Designing an antibody against a ferredoxin domain

The target is a (2Fe-2S) ferredoxin domain-containing protein from a Hydrogenedentes bacterium. The site of interest is formed by loops from both ends of its chain and a short stretch near the middle.

Target sequence: MLKEFAPYKRLVLVCTNVKNDETKPCCGRKDGEAIFTNIREEIRSKNLSDVVRVSKTGCLGKCVNGPNIIVYPDGIWYSEVRLEDIKDIIGDITLGFEER

The binder is an antibody Fv, with heavy and light variable domains numbered sequentially along each chain rather than by an antibody convention.

Starting design: VH: EVQLVESGGGLIQPGGSLRLSCVVSGFTVSRKIMSWIRQAPGKGLEWVSVISQVANTEYADSVKGRFTISRDSSQNTLYLQMNSLRAEDTAVYYCARLNVVGPAWGQGTLVTVSS VL: DIQMTQSPSPLSASVGDRVTITCQASQDVRGRLNWYQQKPGKAPKLLIHDAKFFQAGVPSRFSGSGSGTDFTFTISSLQPEDIATYYCQQEKSVSLTFGGGTKVEIK

Folding the sequences together gives this model.
Amino acid sequence: MLKEFAPYKRLVLVCTNVKNDETKPCCGRKDGEAIFTNIREEIRSKNLSDVVRVSKTGCLGKCVNGPNIIVYPDGIWYSEVRLEDIKDIIGDITLGFEER
Amino acid sequence: EVQLVESGGGLIQPGGSLRLSCVVSGFTVSRKIMSWIRQAPGKGLEWVSVISQVANTEYADSVKGRFTISRDSSQNTLYLQMNSLRAEDTAVYYCARLNVVGPAWGQGTLVTVSS
Amino acid sequence: DIQMTQSPSPLSASVGDRVTITCQASQDVRGRLNWYQQKPGKAPKLLIHDAKFFQAGVPSRFSGSGSGTDFTFTISSLQPEDIATYYCQQEKSVSLTFGGGTKVEIK
Repeated sequence: MLKEFAPYKRLVLVCTNVKNDETKPCCGRKDGEAIFTNIREEIRSKNLSDVVRVSKTGCLGKCVNGPNIIVYPDGIWYSEVRLEDIKDIIGDITLGFEER
Repeated sequence: EVQLVESGGGLIQPGGSLRLSCVVSGFTVSRKIMSWIRQAPGKGLEWVSVISQVANTEYADSVKGRFTISRDSSQNTLYLQMNSLRAEDTAVYYCARLNVVGPAWGQGTLVTVSS
Repeated sequence: DIQMTQSPSPLSASVGDRVTITCQASQDVRGRLNWYQQKPGKAPKLLIHDAKFFQAGVPSRFSGSGSGTDFTFTISSLQPEDIATYYCQQEKSVSLTFGGGTKVEIK
């Protein structure tokens, strides 16, 4: 086993969980997948995939307040995320990655 | 504003012990990876130790078994306990928050190990 | 530990010269390489992180490039205030390591 620093400066986890019980809230039924896809594609288009990782995750335990996103190591939690919020989230997670 | 202030350096005889402190403001010390880096007079930078958010620690081979990194979240302070000091441990010791966007360094504290 | 080999050491150049410093890692560091500037009596100051991204307020004459094991730091037009020692530093391993430093002097 090797101990290394995380290979990214930021890890962005987007909850896309879908629950079998359709009466229960889940991030997947609240646009979680579309949010994930939009964020990931924007990071790719900015050529930041080597330093910012955007991944899907299962339930983060707060689906009533979903869709949820957490960013490490910053420790920022986004809840009730809508598609129009993505631009602001991109601004936050790309901060500090200026090239020439 | 982020500040890291080291203290506890001084003159000590070989075989002695010192504890360095780094008082942190502007962030919570236990929520970041924290490091000690040293620089002998006229020499380059040498990593000494690191502590992770979950208190995993690593040490340079030159200090393993003699130095201990720790922190106290209630005082927001990082520590380096240095035992069995040797002349080659003479250096300015920096605490640093590394491996983040926007790393931060303290001003350093001088440790001199001399007979 | 990942060994960091830095060259040249030292370096003399004239104001206005292009300065190039190289850093070679003993293994692939996956772009996790930083460049620091240190002036006498001061703590190191981060200029470039993760090979090519620069800190806010860093003059545009500084740049970095490279991948894998081979990295380059460039000052496009050396200024008198750039007299300092420059260090590369890898962040792949928790056992951080620095290059030996390149002291840049004006002729």

All structures and binding effects here are predicted by computer, not measured in a laboratory. Each round changes the incumbent, the best design so far, and is compared with it. At the outset, the model cannot place the antibody on the target with confidence.

What happens when heavy V50I is combined with light H49N, F53Y and K92R? Predicted affinity falls, and the starting design stays. Heavy position 50 is in CDR-H2, while the light positions are in the framework, CDR-L2 and CDR-L3, respectively. The changes are chemically modest, but neither design has a dependable binding pose, so the loss cannot be traced to a contact or a single change.

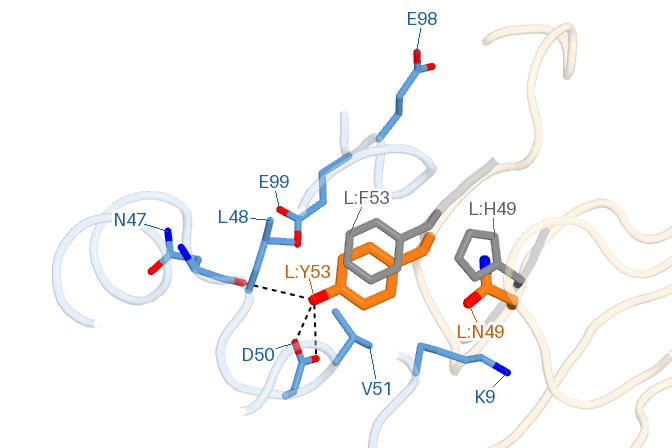
Light F53Y and H49N with target Lys9, Asn47, Leu48, Asp50, Val51, Glu98 and Glu99, showing old side chains in gray, new ones in orange and target residues in blue. These views use one predicted model apiece and draw its polar contacts as dashes; the text goes by what most predictions agree on, which may be fewer bonds.

How do light F53S and K92Y fare together? The pair ranks lower and is dropped. It removes an aromatic ring from CDR-L2 and puts one in place of a positive charge in CDR-L3. The antibody's placement remains uncertain, leaving no contacts to explain the result.

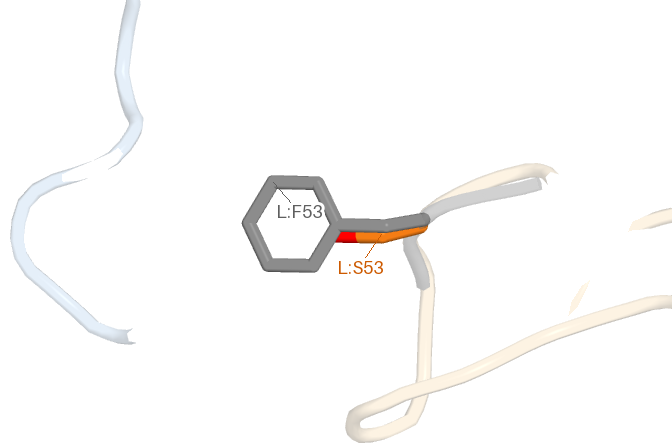
Light F53S, with the old binder overlaid on the new pose and no target residue near enough to draw.

Does light S93T make a difference? The ranking is about the same, so the incumbent stays. Threonine keeps the hydroxyl at this CDR-L3 position and adds a methyl group, and the pose is still unresolved.

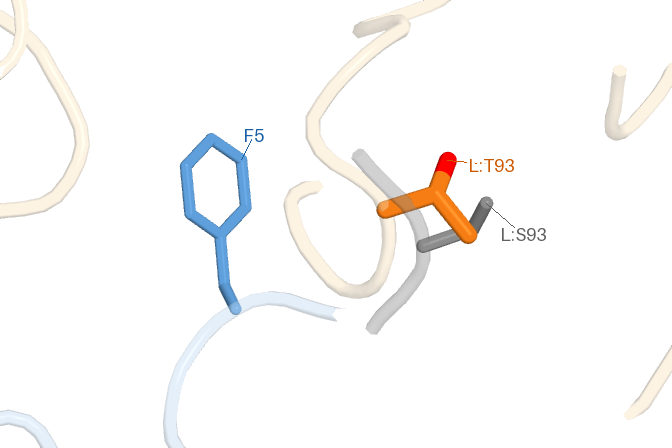
Light S93T with target Phe5.

What about light F53L with E91L? These changes are predicted to diminish binding and are set aside. Leucine replaces a ring in CDR-L2 and a negative charge in CDR-L3. Without a reliable pose, their effects cannot be explained structurally.

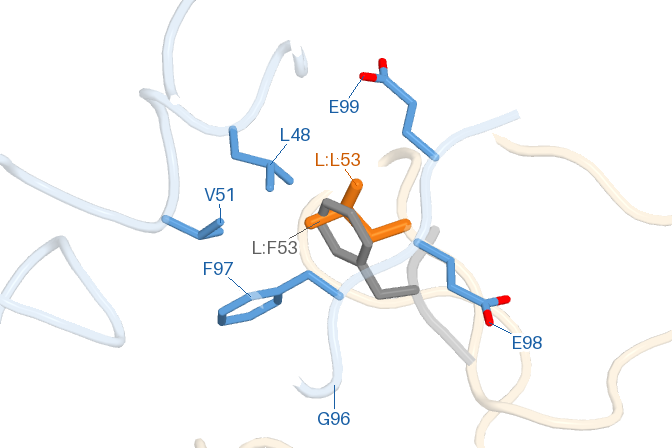
Light F53L with target Leu48, Val51, Gly96, Phe97, Glu98 and Glu99.

What does light K52R do on its own? It is predicted to boost binding and gives a new incumbent. A credible pose now appears, in which this CDR-L2 arginine forms salt bridges with target Asp50 and Glu99 and a hydrogen bond to the backbone of target Asn47. Both lysine and arginine are positive, but arginine's broad guanidinium group can donate hydrogen bonds in several directions, which probably suits this cluster of acceptors.

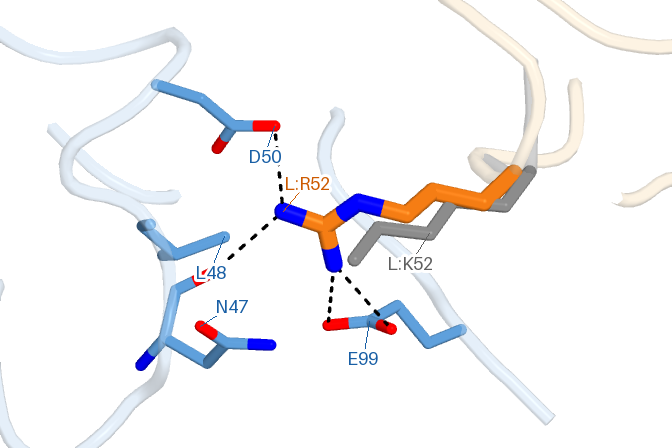
Light K52R with target Asn47, Leu48, Asp50 and Glu99.

How does the design respond to heavy V100T and light V94L? Predicted affinity rises, and both are carried forward. In CDR-H3, threonine only grazes target Lys9, as valine did, while neighboring heavy Val101 now rests against that lysine. In CDR-L3, leucine lies against target Lys3, Glu4 and Phe5, the same partners valine had. The longer side chain may fit them more snugly, but neither change is tested alone, so the credit is shared.

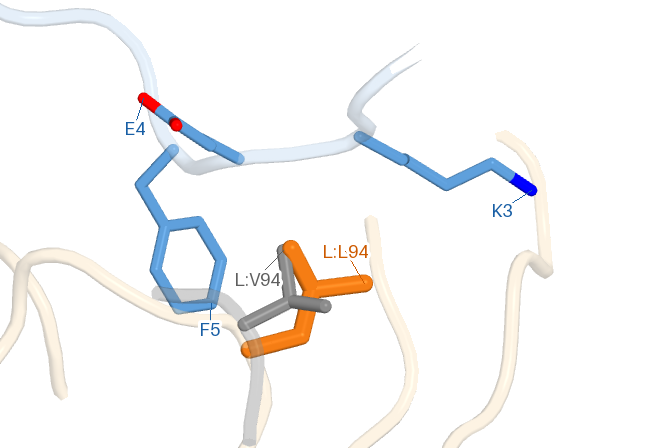
Light V94L with target Lys3, Glu4 and Phe5.

What follows from light R52K together with F53Y? The design ranks lower, and the incumbent holds. Lysine keeps both salt bridges and leans on target Glu99, but loses the hydrogen bond to the target's Asn47 backbone. Tyrosine retains phenylalanine's contacts with target Leu48, Val51, Phe97 and Glu99, and adds a hydrogen bond to target Asp50. That new bond evidently does not make up for what the pair costs, though tyrosine's own effect is unclear.

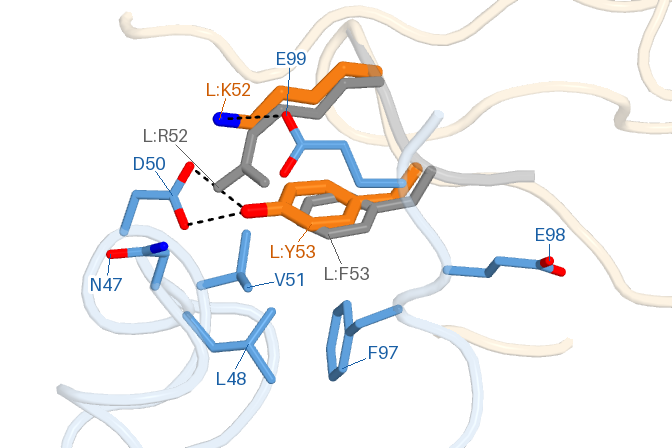
Light F53Y and R52K with target Asn47, Leu48, Asp50, Val51, Phe97, Glu98 and Glu99.

Where do light D50W and S93D leave the design? Predicted affinity drops, and neither is kept. Light Asp50, in CDR-L2, touches target Lys9 and Val51 and forms a salt bridge with the lysine. Tryptophan spreads further, onto target Pro7 and Tyr8, but cannot pair with the charge. Light Arg32 also settles against target Pro7. At light position 93, serine only brushes target Phe5, whereas aspartate brushes target Lys3 and Glu4 too. The lost salt bridge is a plausible cause, although a new negative charge near target Glu4 could contribute.

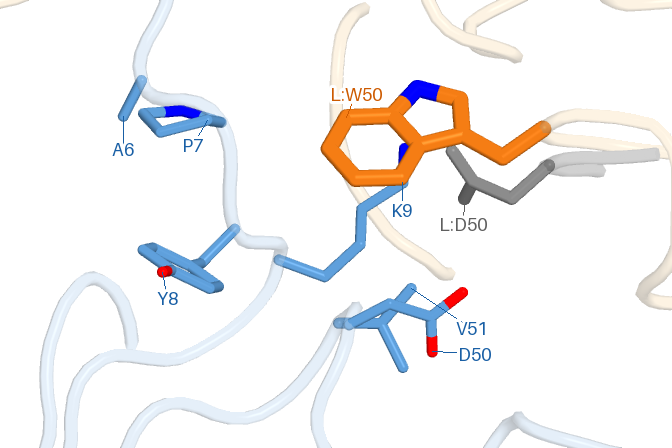
Light D50W with target Ala6, Pro7, Tyr8, Lys9, Asp50 and Val51.

What is the effect of light R32Q? It ranks higher and becomes the incumbent. The CDR-L1 arginine hydrogen-bonds to the backbone of target Pro7 and Asp50, but holds its positive charge close to target Lys9. Neutral glutamine bonds to the backbone of target Ala6 instead, and light Lys92 gains contact with target Glu4. Relief from charge repulsion probably outweighs the bonds given up.

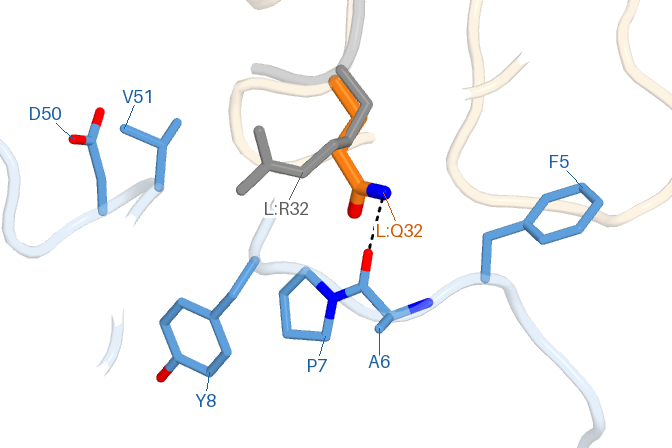
Light R32Q with target Phe5, Ala6, Pro7, Tyr8, Asp50 and Val51.

And light R30N, in the same loop? This change is predicted to diminish binding, so arginine stays. Light Arg30 forms a salt bridge with target Glu4 and lies against target Pro7. The shorter, uncharged asparagine loses the bridge and hardly reaches the proline, and a new contact between heavy Val101 and target Gly96 does not compensate. The value of these two CDR-L1 arginines seems to depend on the charge each one faces.

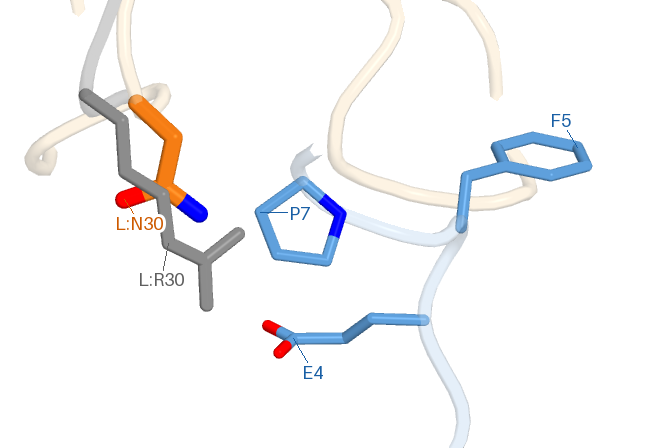
Light R30N with target Glu4, Phe5 and Pro7.

Does heavy I33V matter? Predicted affinity is essentially level, and the incumbent keeps isoleucine. Both side chains sit against target Phe5 from CDR-H1, suggesting that either branched hydrophobic residue can serve here.

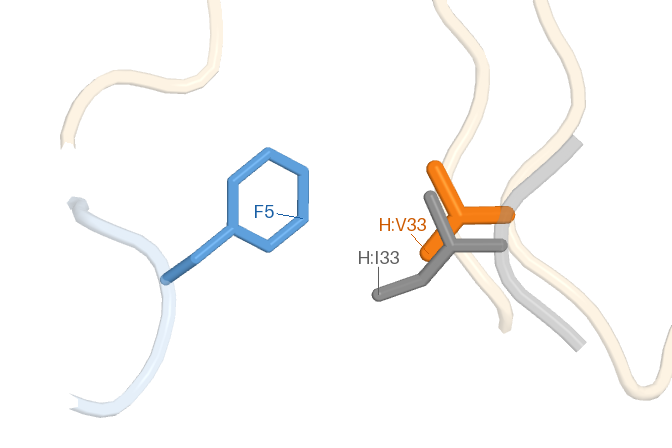
Heavy I33V with target Phe5.

What happens with light R52K alone? Predicted affinity falls, and arginine is retained. Lysine rests against target Glu99 and keeps that salt bridge, but loses the one to target Asp50 and the hydrogen bond to the target's Asn47 backbone. Heavy Val101 picks up target Gly96. The backbone bond is missing in both rounds that restore lysine, supporting the inference that this position needs more than a positive charge.

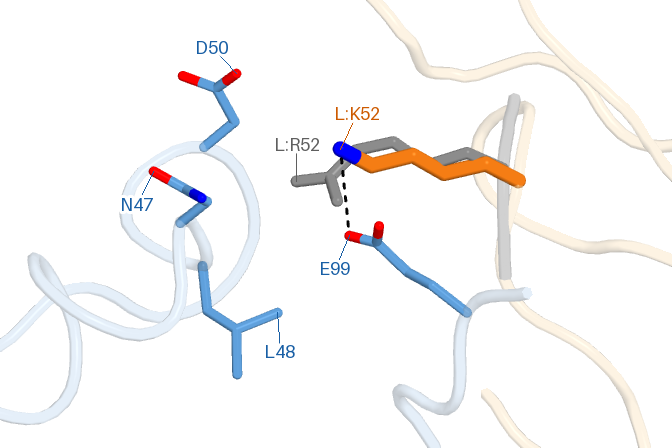
Light R52K with target Asn47, Leu48, Asp50 and Glu99.

How does light V29I compare? It ranks about level with the incumbent and is not adopted. Neither residue at this CDR-L1 position makes lasting contact with the target, so the extra carbon appears to have little to act on.

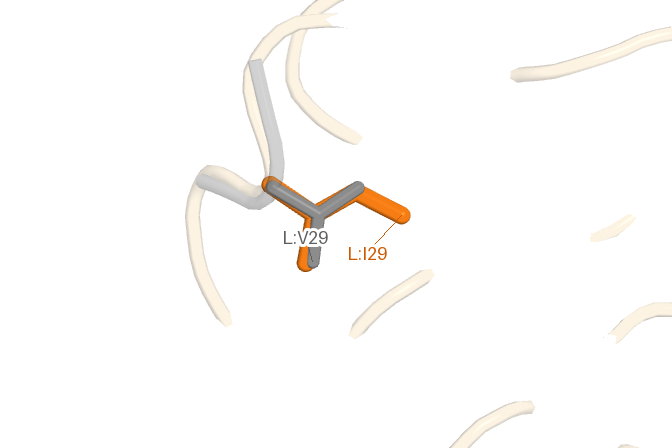
Light V29I, with no target residue near enough to draw.

What comes of heavy V54I, A55G and G102D with light G31V? The combination is predicted to boost binding, and all four enter the incumbent. The heavy positions, two in CDR-H2 and one in CDR-H3, have no persistent target contact before or after. In CDR-L1, valine reaches target Asp50 where glycine had no steady partner, and adjacent light Gln32 now rests on target Pro7. A closer CDR-L1 fit is a reasonable explanation, but the heavy changes could act through loop shape, and none of the four is isolated.

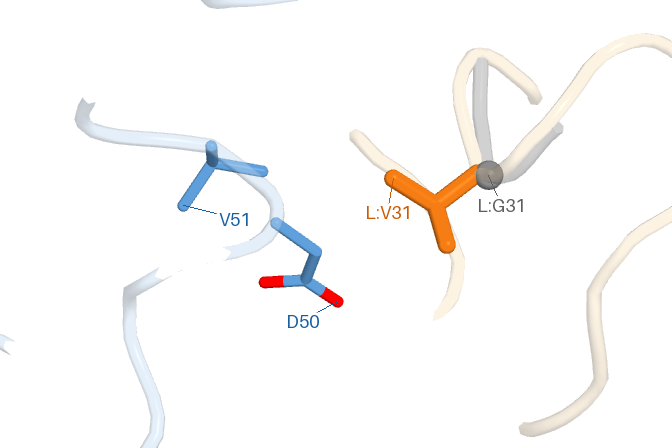
Light G31V with target Asp50 and Val51.

What does heavy S52V bring? Predicted binding is about unchanged, so serine stays. Valine in CDR-H2 makes contact with target Phe5, which serine does not steadily reach. That ring already has several binder neighbors, and another may add little.

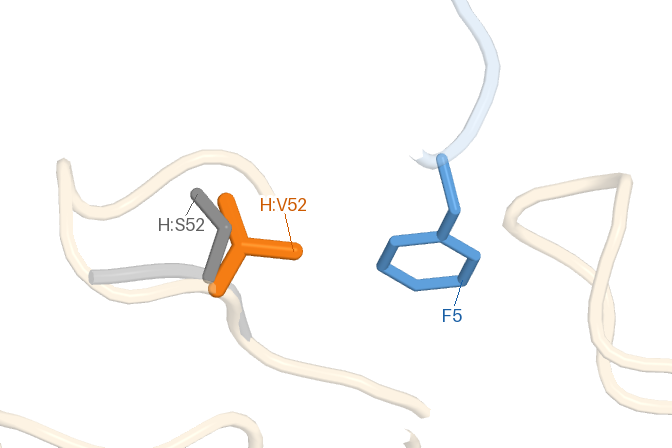
Heavy S52V with target Phe5.

The best design overall carries heavy V54I, A55G, V100T and G102D with light G31V, R32Q, K52R and V94L. It ranks far higher than the start, and its predicted interface is moderately confident.

Final design: VH: EVQLVESGGGLIQPGGSLRLSCVVSGFTVSRKIMSWIRQAPGKGLEWVSVISQIGNTEYADSVKGRFTISRDSSQNTLYLQMNSLRAEDTAVYYCARLNTVDPAWGQGTLVTVSS VL: DIQMTQSPSPLSASVGDRVTITCQASQDVRVQLNWYQQKPGKAPKLLIHDARFFQAGVPSRFSGSGSGTDFTFTISSLQPEDIATYYCQQEKSLSLTFGGGTKVEIK

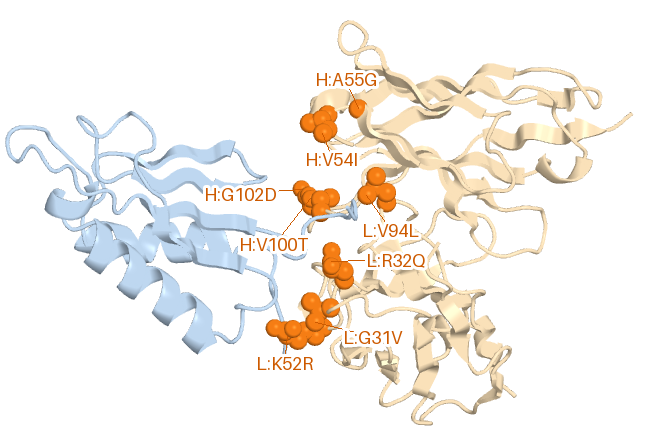
The whole final complex, with the target in pale blue, the binder in pale orange and side chains that differ from the start as orange spheres.

What, then, does this target want from a binder? The predictions favor matched charges, supplied mainly by the light chain. Light Arg52 serves target Asp50, Glu99 and the Asn47 backbone, and light Arg30 pairs with target Glu4. Target Lys9 is met by acidic light Asp50 and Glu91, with a neutral hydrogen-bonding glutamine preferred to arginine at light position 32.

Hydrophobic side chains fill out the modelled interface. Heavy Ile33 and light Leu94 and Leu96 gather around target Phe5, joined by heavy Asn99. Light Phe53 covers target Leu48, Val51 and Phe97, and every design replacing it ranks lower, though always alongside other changes. Heavy Val101 touches target Lys9 and Phe97, and light Val31 meets target Asp50. Light His49, Phe54 and Pro59 hydrogen-bond to the target's tail, and light Lys92 to the backbone of target Phe5.

The predictions argue against lysine at light position 52, a short neutral residue at light position 30 and a positive charge beside target Lys9. They also suggest caution in trading a salt bridge for bulk, and little reward for further crowding target Phe5.